# Edits to an antibody Fv modelled against TsaB

The target was TsaB, the tRNA (adenosine(37)-N6)-threonylcarbamoyltransferase complex dimerization subunit type 1, from the Patescibacteria group.

Target sequence: MNTILFIDTTSNEIIKVGLIINGEEHSVEQNLDKKKAQALLPLIEKILKEKKLKLQDISGIQVNPGPGSFTGIRVGLTIANTLAFLLKVPLNGKPVGEMIDPIY

Starting Fv, with heavy (HC) and light (LC) chains each numbered sequentially: VH: EVQLVESGGGLVQPGRSLRLSCTASGFTFSEAVMSWVRQAPGKGLEWVAEILPKDFFYHTEYAESVKGRFTISRDDSKSIVYLQMNSLRTEDTALYYCTRNAVNELEGTPKFAAYMDVWGKGTTVTVSS VL: DIQMTQSPSSVSASVGDRVTITCRASQSVSYLLNWYQQKPGKAPKLLIYAASYLQSGVPSRFSGSGSGTDFTLTISSLQPEDFASYFCQQPRTHPITFGGGTKVEME

In silico complex, binder last:
């Protein structure tokens, strides 16, 4: 099974998190309430639980590097880079250890 | 002073269970990645399991040799990491170390590093009939 | 799984000697390679992380180099407290794996 966690925090208004399961996308969105870091990890947990998956089922991560909200992009990239490194999975197709830079 | 203190080791027969504990102090335990590493007598080091902090949903990873038999867990309120060891085998005989895994950006680079920067003294598990 | 092969398995040396230990990975680990020291009856202690970064409090006679699959730990002038076993370790992929160790012992 090939399951990709998708993260997009480039919007000023919403946070989007999704799973691409064998090529099919399943996503949720949440309106911004406060800092995106406070909302992003719970949203990742939510979509994993809805699909009865755990982080161990993730084979890769994709993150939208921009363009978009400066603060939102940095939060999303920080969490995506850290999570990919901790899980030891590719991020935007890059090998473990290489970080994704923002596009402003 | 950062410290990790393991306990719960002992002599058990094959097929039995043990639970190891590791009590942490001197750092923010709830934000740390924690692991177990074992060393059979006269042998090298073998990674056993790891557990991520709450922010990463307490995600766990296991060596293939222990998967399905061992469970790593943590109690952030007590600053304790556990290793529940079921269906023990003679090849599980080892000194079991608790470790803290640092994950940091390297200064002046856009790169991560990970390393086991704190080790306990270990607790001995002997599985013998 | 990434296998880590250390050589030599042991080396006899005298105080003041230059000691070189090698570690080879079965697949690239990029820069992600750590070195640990373990004295008899003691827990391992981190020496070097990310191939060449010296952990705080580790003497400057220790150095690391390499990338990809081939790595080296060097002790420029062996001291009495350096008689120990040394392990490399890759943190790049699960399962995390260690080399088999190199024992540095008094000649």
């Amino acid at each position: 099974m090939n399951t990709i966690l998708f993260i997009d925090t480039t919007s000023n208004e919403i946070i989007k998190v999704g799973l691409i399961i064998n090529g099919e996308e399943h996503s949720v969105e949440q309106n911004l309430d406060k800092k995106k870091a406070q909302a992003l990890l719970p949203l990742i947990e939510k979509i994993l639980k809805e699909k009865k998956l755990k982080l161990q089922d993730i084979s890769g991560i994709q993150v939208n590097p921009g363009p978009g909200s400066f603060t939102g992009i940095r939060v999303g990239l920080t969490i995506a880079n850290t999570l990919a490194f901790l899980l030891k999975v590719p991020l935007n197709g890059k090998p473990v250890g290489e970080m994704i830079d923002p596009i402003y | 002073e950062v410290q990790l203190v393991e306990s719960g080791g002992g002599l058990v027969q094959p097929g039995r269970s043990l639970r190891l504990s590791c009590t942490a102090s001197g750092f923010t335990f709830s934000e740390a990645v924690m692991s177990w590493v074992r060393q059979a007598p006269g042998k090298g080091l073998e990674w056993v399991a790891e557990i991520l902090p709450k922010d990463f949903f307490y995600h766990t990873e296991y060596a293939e040799s222990v998967k399905g038999r061992f469970t790593i867990s943590r109690d952030d309120s007590k600053s304790i990491v556990y290793l529940q060891m079921n269906s023990l085998r003679t090849e599980d005989t080892a000194l079991y170390y608790c470790t803290r895994n640092a994950v940091n950006e390297l200064e002046g680079t856009p790169k991560f590093a990970a390393y086991m920067d704190v080790w306990g003294k270990g607790t001995t598990v002997t599985v013998s009939s | 799984d990434i296998q880590m092969t250390q050589s030599p398995s042991s080396v006899s040396a005298s105080v003041g000697d230059r000691v070189t230990i090698t570690c080879r990975a079965s697949q690239s680990v990029s820069y992600l390679l750590n070195w640990y020291q373990q004295k008899p009856g003691k827990a391992p202690k981190l020496l070097i992380y990310a191939a060449s970064y010296l952990q705080s409090g580790v003497p400057s006679r220790f150095s690391g180099s390499g990338s990809g699959t081939d790595f080296t730990l060097t002790i420029s002038s062996l001291q009495p407290e350096d008689f120990a076993s040394y392990f490399c370790q890759q943190p790049r992929t699960h399962p995390i794996t260690f080399g088999g160790g190199t024992k540095v012992e008094m000649e």

All structures and effects on binding reported here were predicted by computation, and none was measured.

## CDR-H2 and CDR-H3 at the target's helices

The first variant combined HC F56S and HC F57P. HC F56 had rested on target residues L41, T82, L83 and L86, and HC F57 on I44, E45 and L55 (residues without a chain label are the target's). The modelled interaction became much weaker, and the starting design remained the incumbent, the best design so far. The variant could not be placed reliably, so its contacts were unknown. Removing two aromatic rings from a largely hydrophobic surface was a likely cause, although proline may also have distorted the loop.

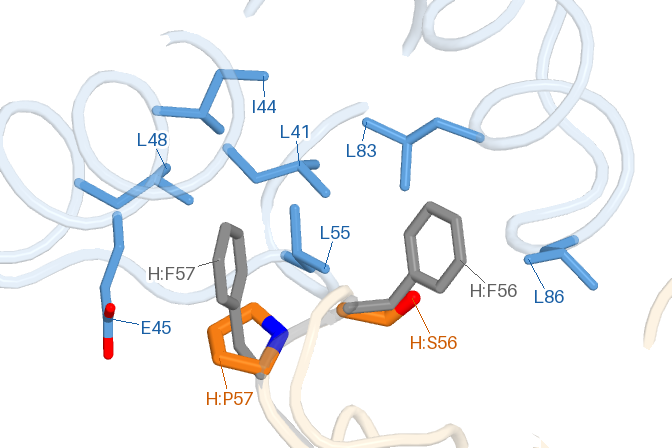
HC F56S and HC F57P overlaid on the earlier pose near L41, E45, L55, L83 and L86, with old side chains gray, new ones orange and target residues blue. Only one of the repeated predictions is pictured each time, with dashes for its possible hydrogen bonds; some don't hold up in repeat predictions, and the text doesn't count them.

HC F112Y added a hydroxyl to a CDR-H3 ring that lay against N81, T82, F85 and M99. The modelled interaction was essentially unchanged, and the edit was not kept. The tyrosine still touched N81, F85 and M99, hydrogen-bonded to T82 and paired its backbone with that of G97. HC E105 and HC P110 engaged M99 and LC L32 reached V96, while LC R92 lost its hydrogen bond to the V96 backbone. The new bond to T82 may only have repaid the cost of taking the hydroxyl out of water.

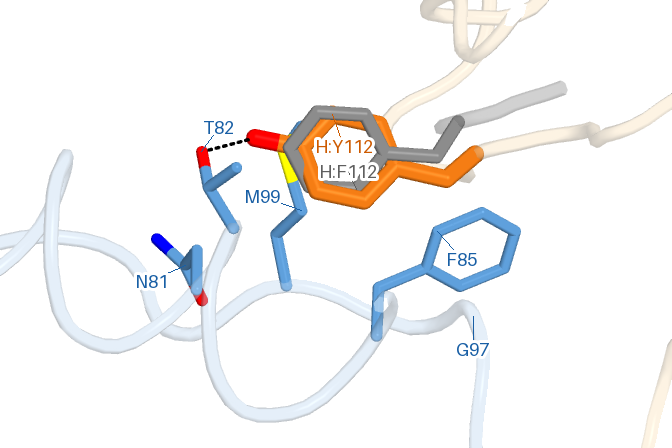
HC F112Y with target residues N81, T82, F85, G97 and M99.

In CDR-H2, HC D55F replaced an aspartate that sat against L41. This strengthened the modelled interaction, and the variant became the incumbent. The phenylalanine contacted both L41 and I79, nonpolar neighbours that probably suited a ring better than a carboxylate. Elsewhere, HC E105 met M99, and HC P110 and HC F112 formed backbone hydrogen bonds with M99 and G97, respectively. HC V103 left L86, and LC R92 lost its bond to V96. Most of these distant shifts had also accompanied the neutral HC F112Y, which argued for the local explanation.

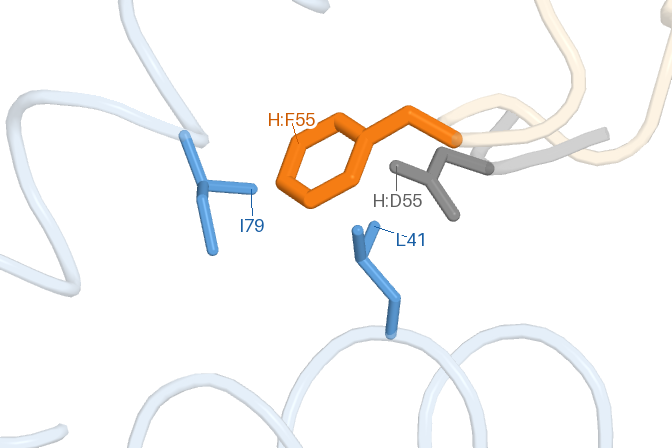
HC D55F beside target residues L41 and I79.

HC F57D made the opposite exchange, at a ring that now covered L41, E45 and L55. The modelled interaction weakened sharply, and the edit was discarded. No dependable pose emerged, but the incumbent's structure suggested a reason: aspartate would cover the leucines poorly and bring a negative charge close to E45.

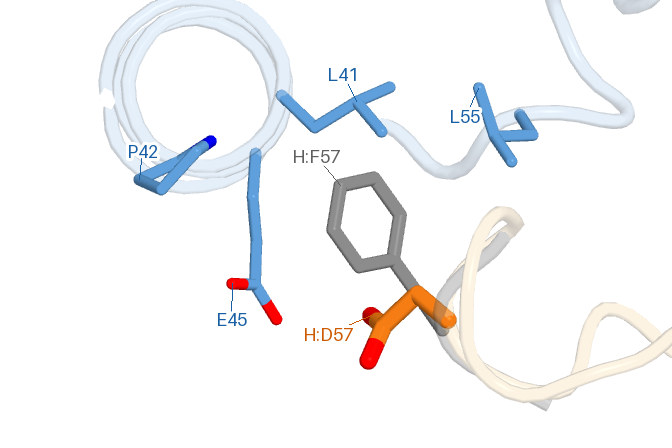
HC F57D overlaid on the earlier pose near target residues L41, P42, E45 and L55.

## The CDR3 loops around F85 and the V96–D101 segment

HC K111V replaced a lysine that leaned on E98. The result was a far weaker modelled interaction, so the lysine stayed. Valine only grazed G97, E98 and M99, and packing was lost between HC F112 and G97 and between LC L32 and V96. A short, β-branched residue may have disturbed the fit of CDR-H3 along this target loop, while offering nothing polar to E98.

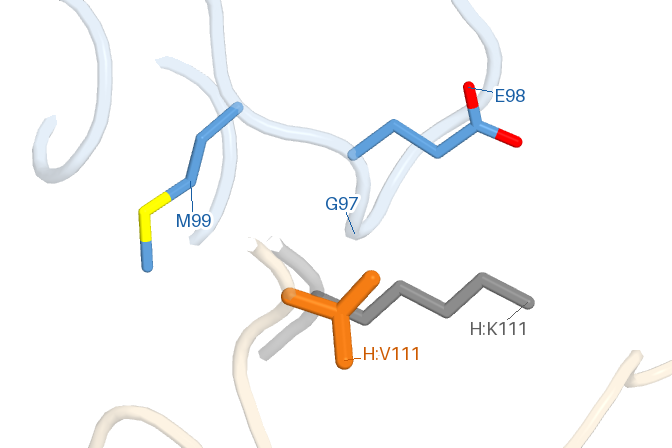
HC K111V with target residues G97, E98 and M99.

The next variant paired HC V103I with HC E105Y, at positions that touched F85 and M99, respectively. The modelled interaction was much weaker than the incumbent's, and neither edit was retained. Isoleucine reached L86 as well as F85, and tyrosine remained on M99, but HC F112 no longer packed against G97, nor LC L32 against V96. The added bulk may have displaced these neighbours, although neither edit could be singled out.

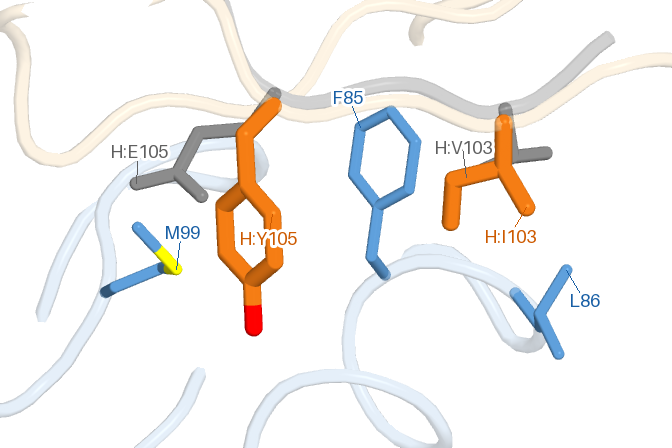
HC V103I and HC E105Y near target residues F85, L86 and M99.

HC P110S was tested together with LC R92Y. The proline had shared a backbone hydrogen bond with M99, and the arginine had lain against V96. The modelled interaction grew stronger, and both edits joined HC D55F in the new incumbent. Serine preserved the backbone bond and added a hydrogen bond to D101. Tyrosine stayed on V96, and LC Y31 gained packing against G97. A small donor plausibly suited the acidic D101, and an aromatic ring the nonpolar V96, but their contributions were not separated.

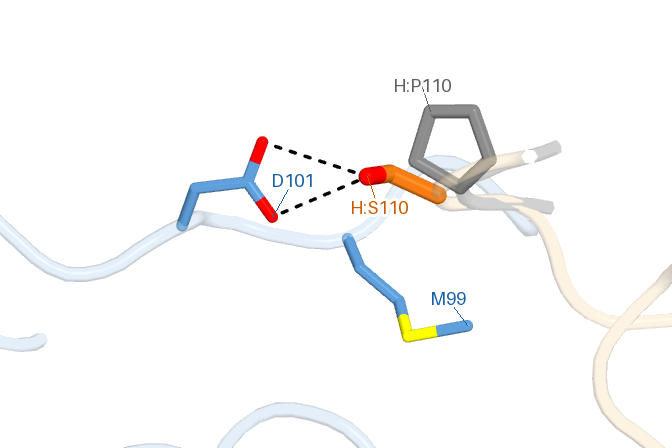
HC P110S beside target residues M99 and D101.

HC S110T was then combined with HC F112Y. The serine had bonded to M99 and D101, while the phenylalanine had contacted N81, T82, F85, G97 and M99. The pair weakened the modelled interaction and was dropped. Threonine held the M99 backbone but lost D101, and LC Y31 lost its packing on G97. Tyrosine kept the backbone bond with G97 and hydrogen-bonded to both the side chain and backbone of T82. Because HC F112Y alone had been neutral, albeit in an earlier background, the threonine was the likelier cause.

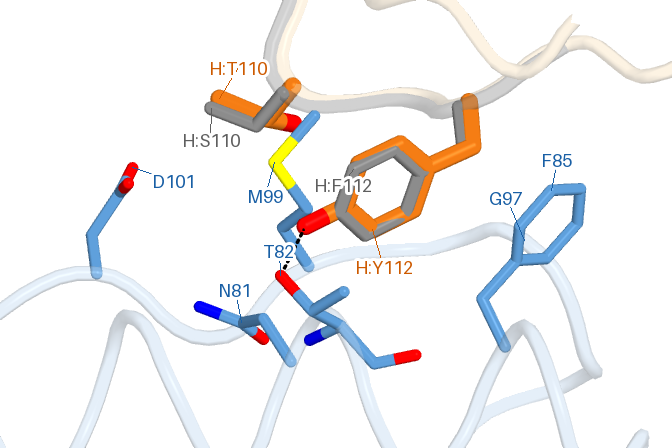
HC S110T and HC F112Y among target residues N81, T82, F85, G97, M99 and D101.

HC K111Q altered a lysine that, in this incumbent, only brushed G97 and M99. The strength of the modelled interaction stayed about level, and the incumbent stood. Glutamine lay against E98 and hydrogen-bonded to it, with no evident net benefit. Taken with the valine result, this suggested that a long, flexible, polar side chain mattered more here than a positive charge.

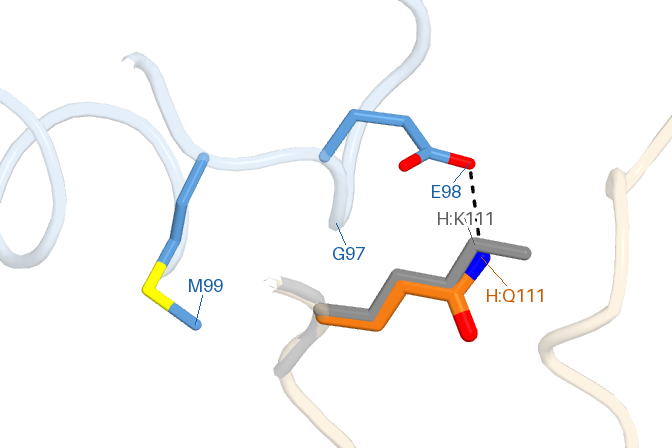
HC K111Q with target residues G97, E98 and M99.

Another variant carried HC K111H and HC A114W, changing the same lightly engaged lysine and an alanine that rested on F85. A weaker modelled interaction followed, and both edits were set aside. Histidine met E98, tryptophan spread across F85, L86 and K88, and HC V103 reached L86. These added contacts did not explain the decline, though fitting a large ring into an alanine's place may have introduced strain.

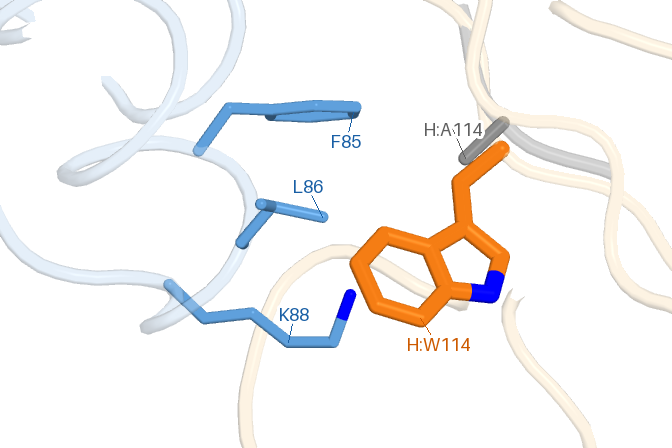
HC A114W beside target residues F85, L86 and K88.

HC A114K changed only the alanine on F85. It weakened the modelled interaction greatly and was not adopted. Lysine still touched F85, and HC V103 gained L86, but LC I96 lost contact with K88. A positive charge was probably unwelcome on this hydrophobic patch close to K88. Both variants at this position were consistent with a preference for a small, uncharged residue.

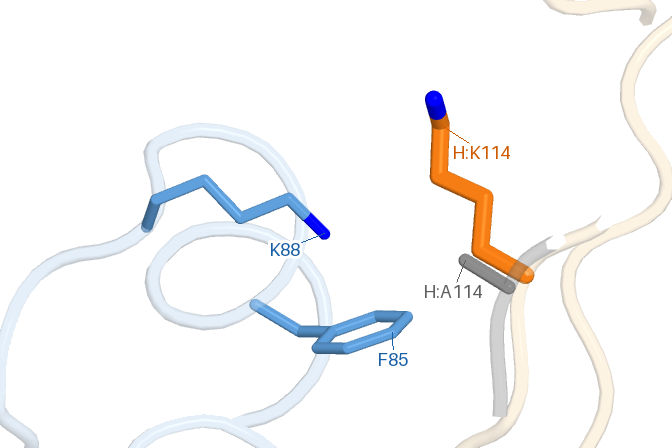
HC A114K beside target residues F85 and K88.

HC E105V and HC F112M together replaced the glutamate on M99 and the ring set among N81, T82, F85, G97 and M99. Little changed in the strength of the modelled interaction, so the incumbent was retained. Valine maintained the contact with M99. Methionine gave up packing on N81 and G97 but kept T82, F85, M99 and the backbone bond with G97. Unless the edits offset each other, a flexible hydrophobic side chain could apparently stand in for the ring, and the glutamate's charge was dispensable.

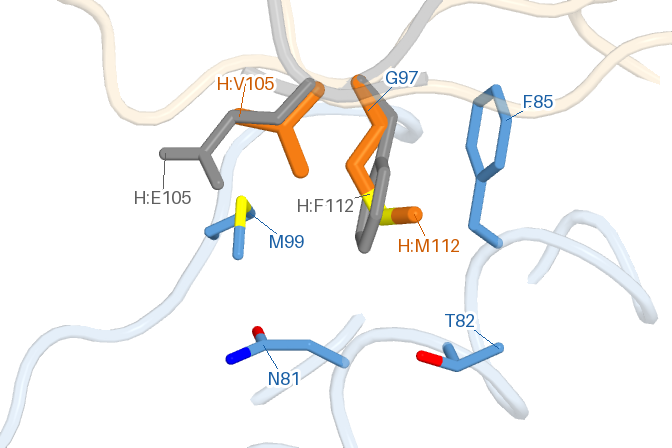
HC E105V and HC F112M with target residues N81, T82, F85, G97 and M99.

## Heavy-chain contacts at L86 and D101

HC L52W and HC S110H were introduced together. The leucine had touched L86, and the serine had hydrogen-bonded to M99 and D101. The modelled interaction came out weaker, and neither edit was carried forward. Tryptophan covered L86 and L87, while HC H59 lost L87. Histidine kept both hydrogen bonds and also pressed against D101, but LC Y31 lost its packing on G97. The larger residues may have gained contacts at their neighbours' expense, and preserving the D101 bond did not protect this combination.

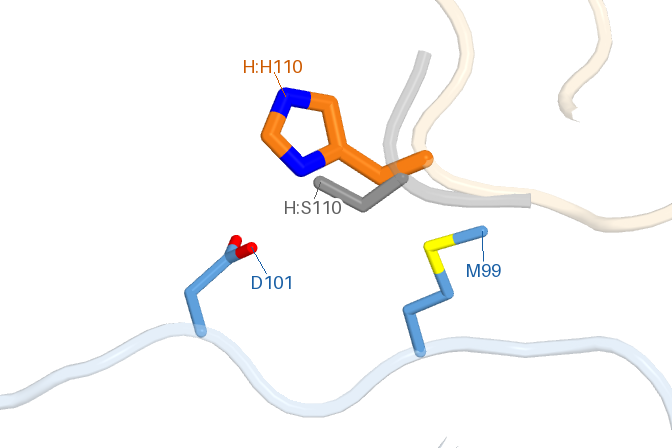
HC S110H beside target residues M99 and D101.

HC F56L shortened a side chain that spanned T82, L83 and L86. This made the modelled interaction weaker, and the phenylalanine was kept. Leucine reached only L86. Hydrophobic character alone therefore seemed insufficient, with the breadth of the ring probably needed to bridge neighbouring turns of the helix.

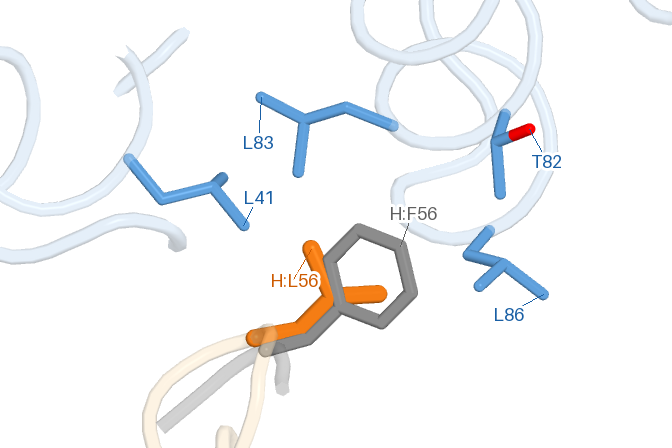
HC F56L with target residues L41, T82, L83 and L86.

## Light-chain contacts at F85, K88 and V96

In CDR-L1, LC L32V trimmed a leucine that touched both F85 and V96. The modelled interaction lost strength, leaving the incumbent in place. Valine no longer met F85 and made only glancing contact with V96. It was presumably too short to fill the space between the target's helix and loop.

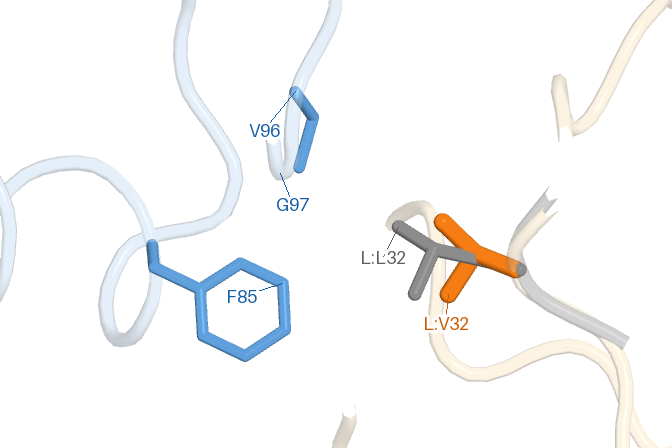
LC L32V near target residues F85, V96 and G97.

LC T93P changed a CDR-L3 threonine that had only marginal contact with K88. The modelled interaction became far weaker, and the edit was rejected. The predicted pose was too uncertain for contacts to be assigned. Proline restricts the backbone and removes its amide hydrogen, so it may have reshaped the loop that presented LC P91, LC H94 and LC I96 to K88.

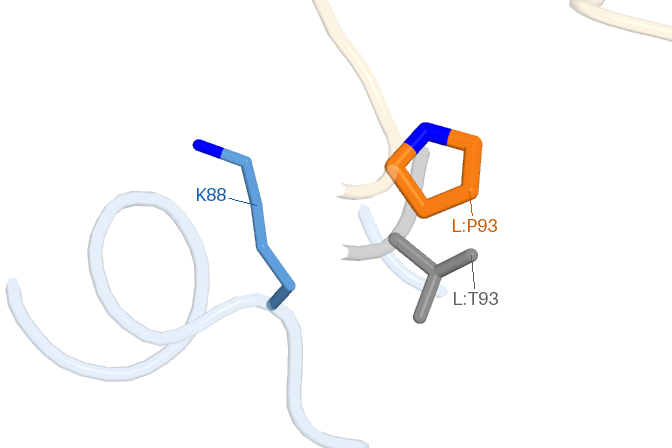
LC T93P overlaid on the earlier pose beside target residue K88.

## The interface as a whole

The best design carried HC D55F, HC P110S and LC R92Y. Its interface was predicted with confidence, and its modelled interaction was much stronger than that of the starting Fv.

Final sequence: VH: EVQLVESGGGLVQPGRSLRLSCTASGFTFSEAVMSWVRQAPGKGLEWVAEILPKFFFYHTEYAESVKGRFTISRDDSKSIVYLQMNSLRTEDTALYYCTRNAVNELEGTSKFAAYMDVWGKGTTVTVSS VL: DIQMTQSPSSVSASVGDRVTITCRASQSVSYLLNWYQQKPGKAPKLLIYAASYLQSGVPSRFSGSGSGTDFTLTISSLQPEDFASYFCQQPYTHPITFGGGTKVEME

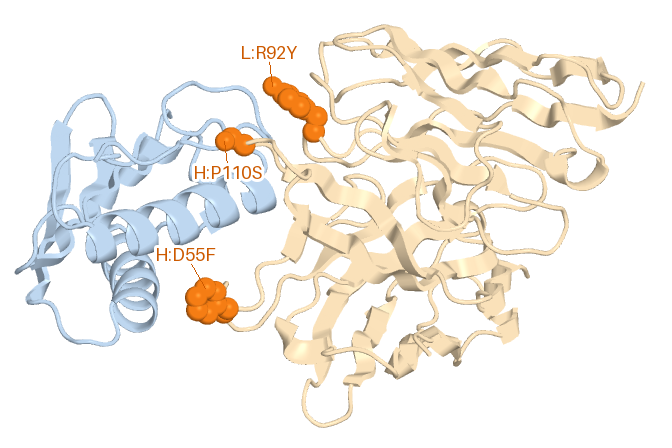
The whole final complex, with the target pale blue, the binder pale orange and the side chains that differ from the start as orange spheres.

On the target's helices, the predictions favored broad hydrophobic side chains from CDR-H2. In the final model, HC F55 lay on L41, though no longer on I79. HC F56 covered T82, L83 and L86, and HC F57 covered L41, E45 and L55, with HC L52 and HC H59 completing the patch. Around F85, the favored arrangement was a small residue at HC 114, the reach of leucine at LC 32 and a large, mostly nonpolar residue at HC 112, where tyrosine or, in a paired edit, methionine was tolerated without gain.

Along the target's loop, the predictions favored backbone hydrogen bonds from CDR-H3 to G97 and M99, with a long polar residue at HC 111. Serine at HC 110, bonded to D101, and tyrosine at LC 92, resting on V96, were favored as a pair.

The predictions argued against aspartate at HC 55 or HC 57, smaller side chains at HC 56 or LC 32, valine at HC 111, lysine at HC 114 and proline at LC 93. Added bulk at HC 52, HC 103, HC 105, HC 110 or HC 114 also looked unfavorable, although that evidence came mostly from paired edits. Extra contacts alone did not ensure a stronger modelled interaction, particularly when neighbouring residues lost their own.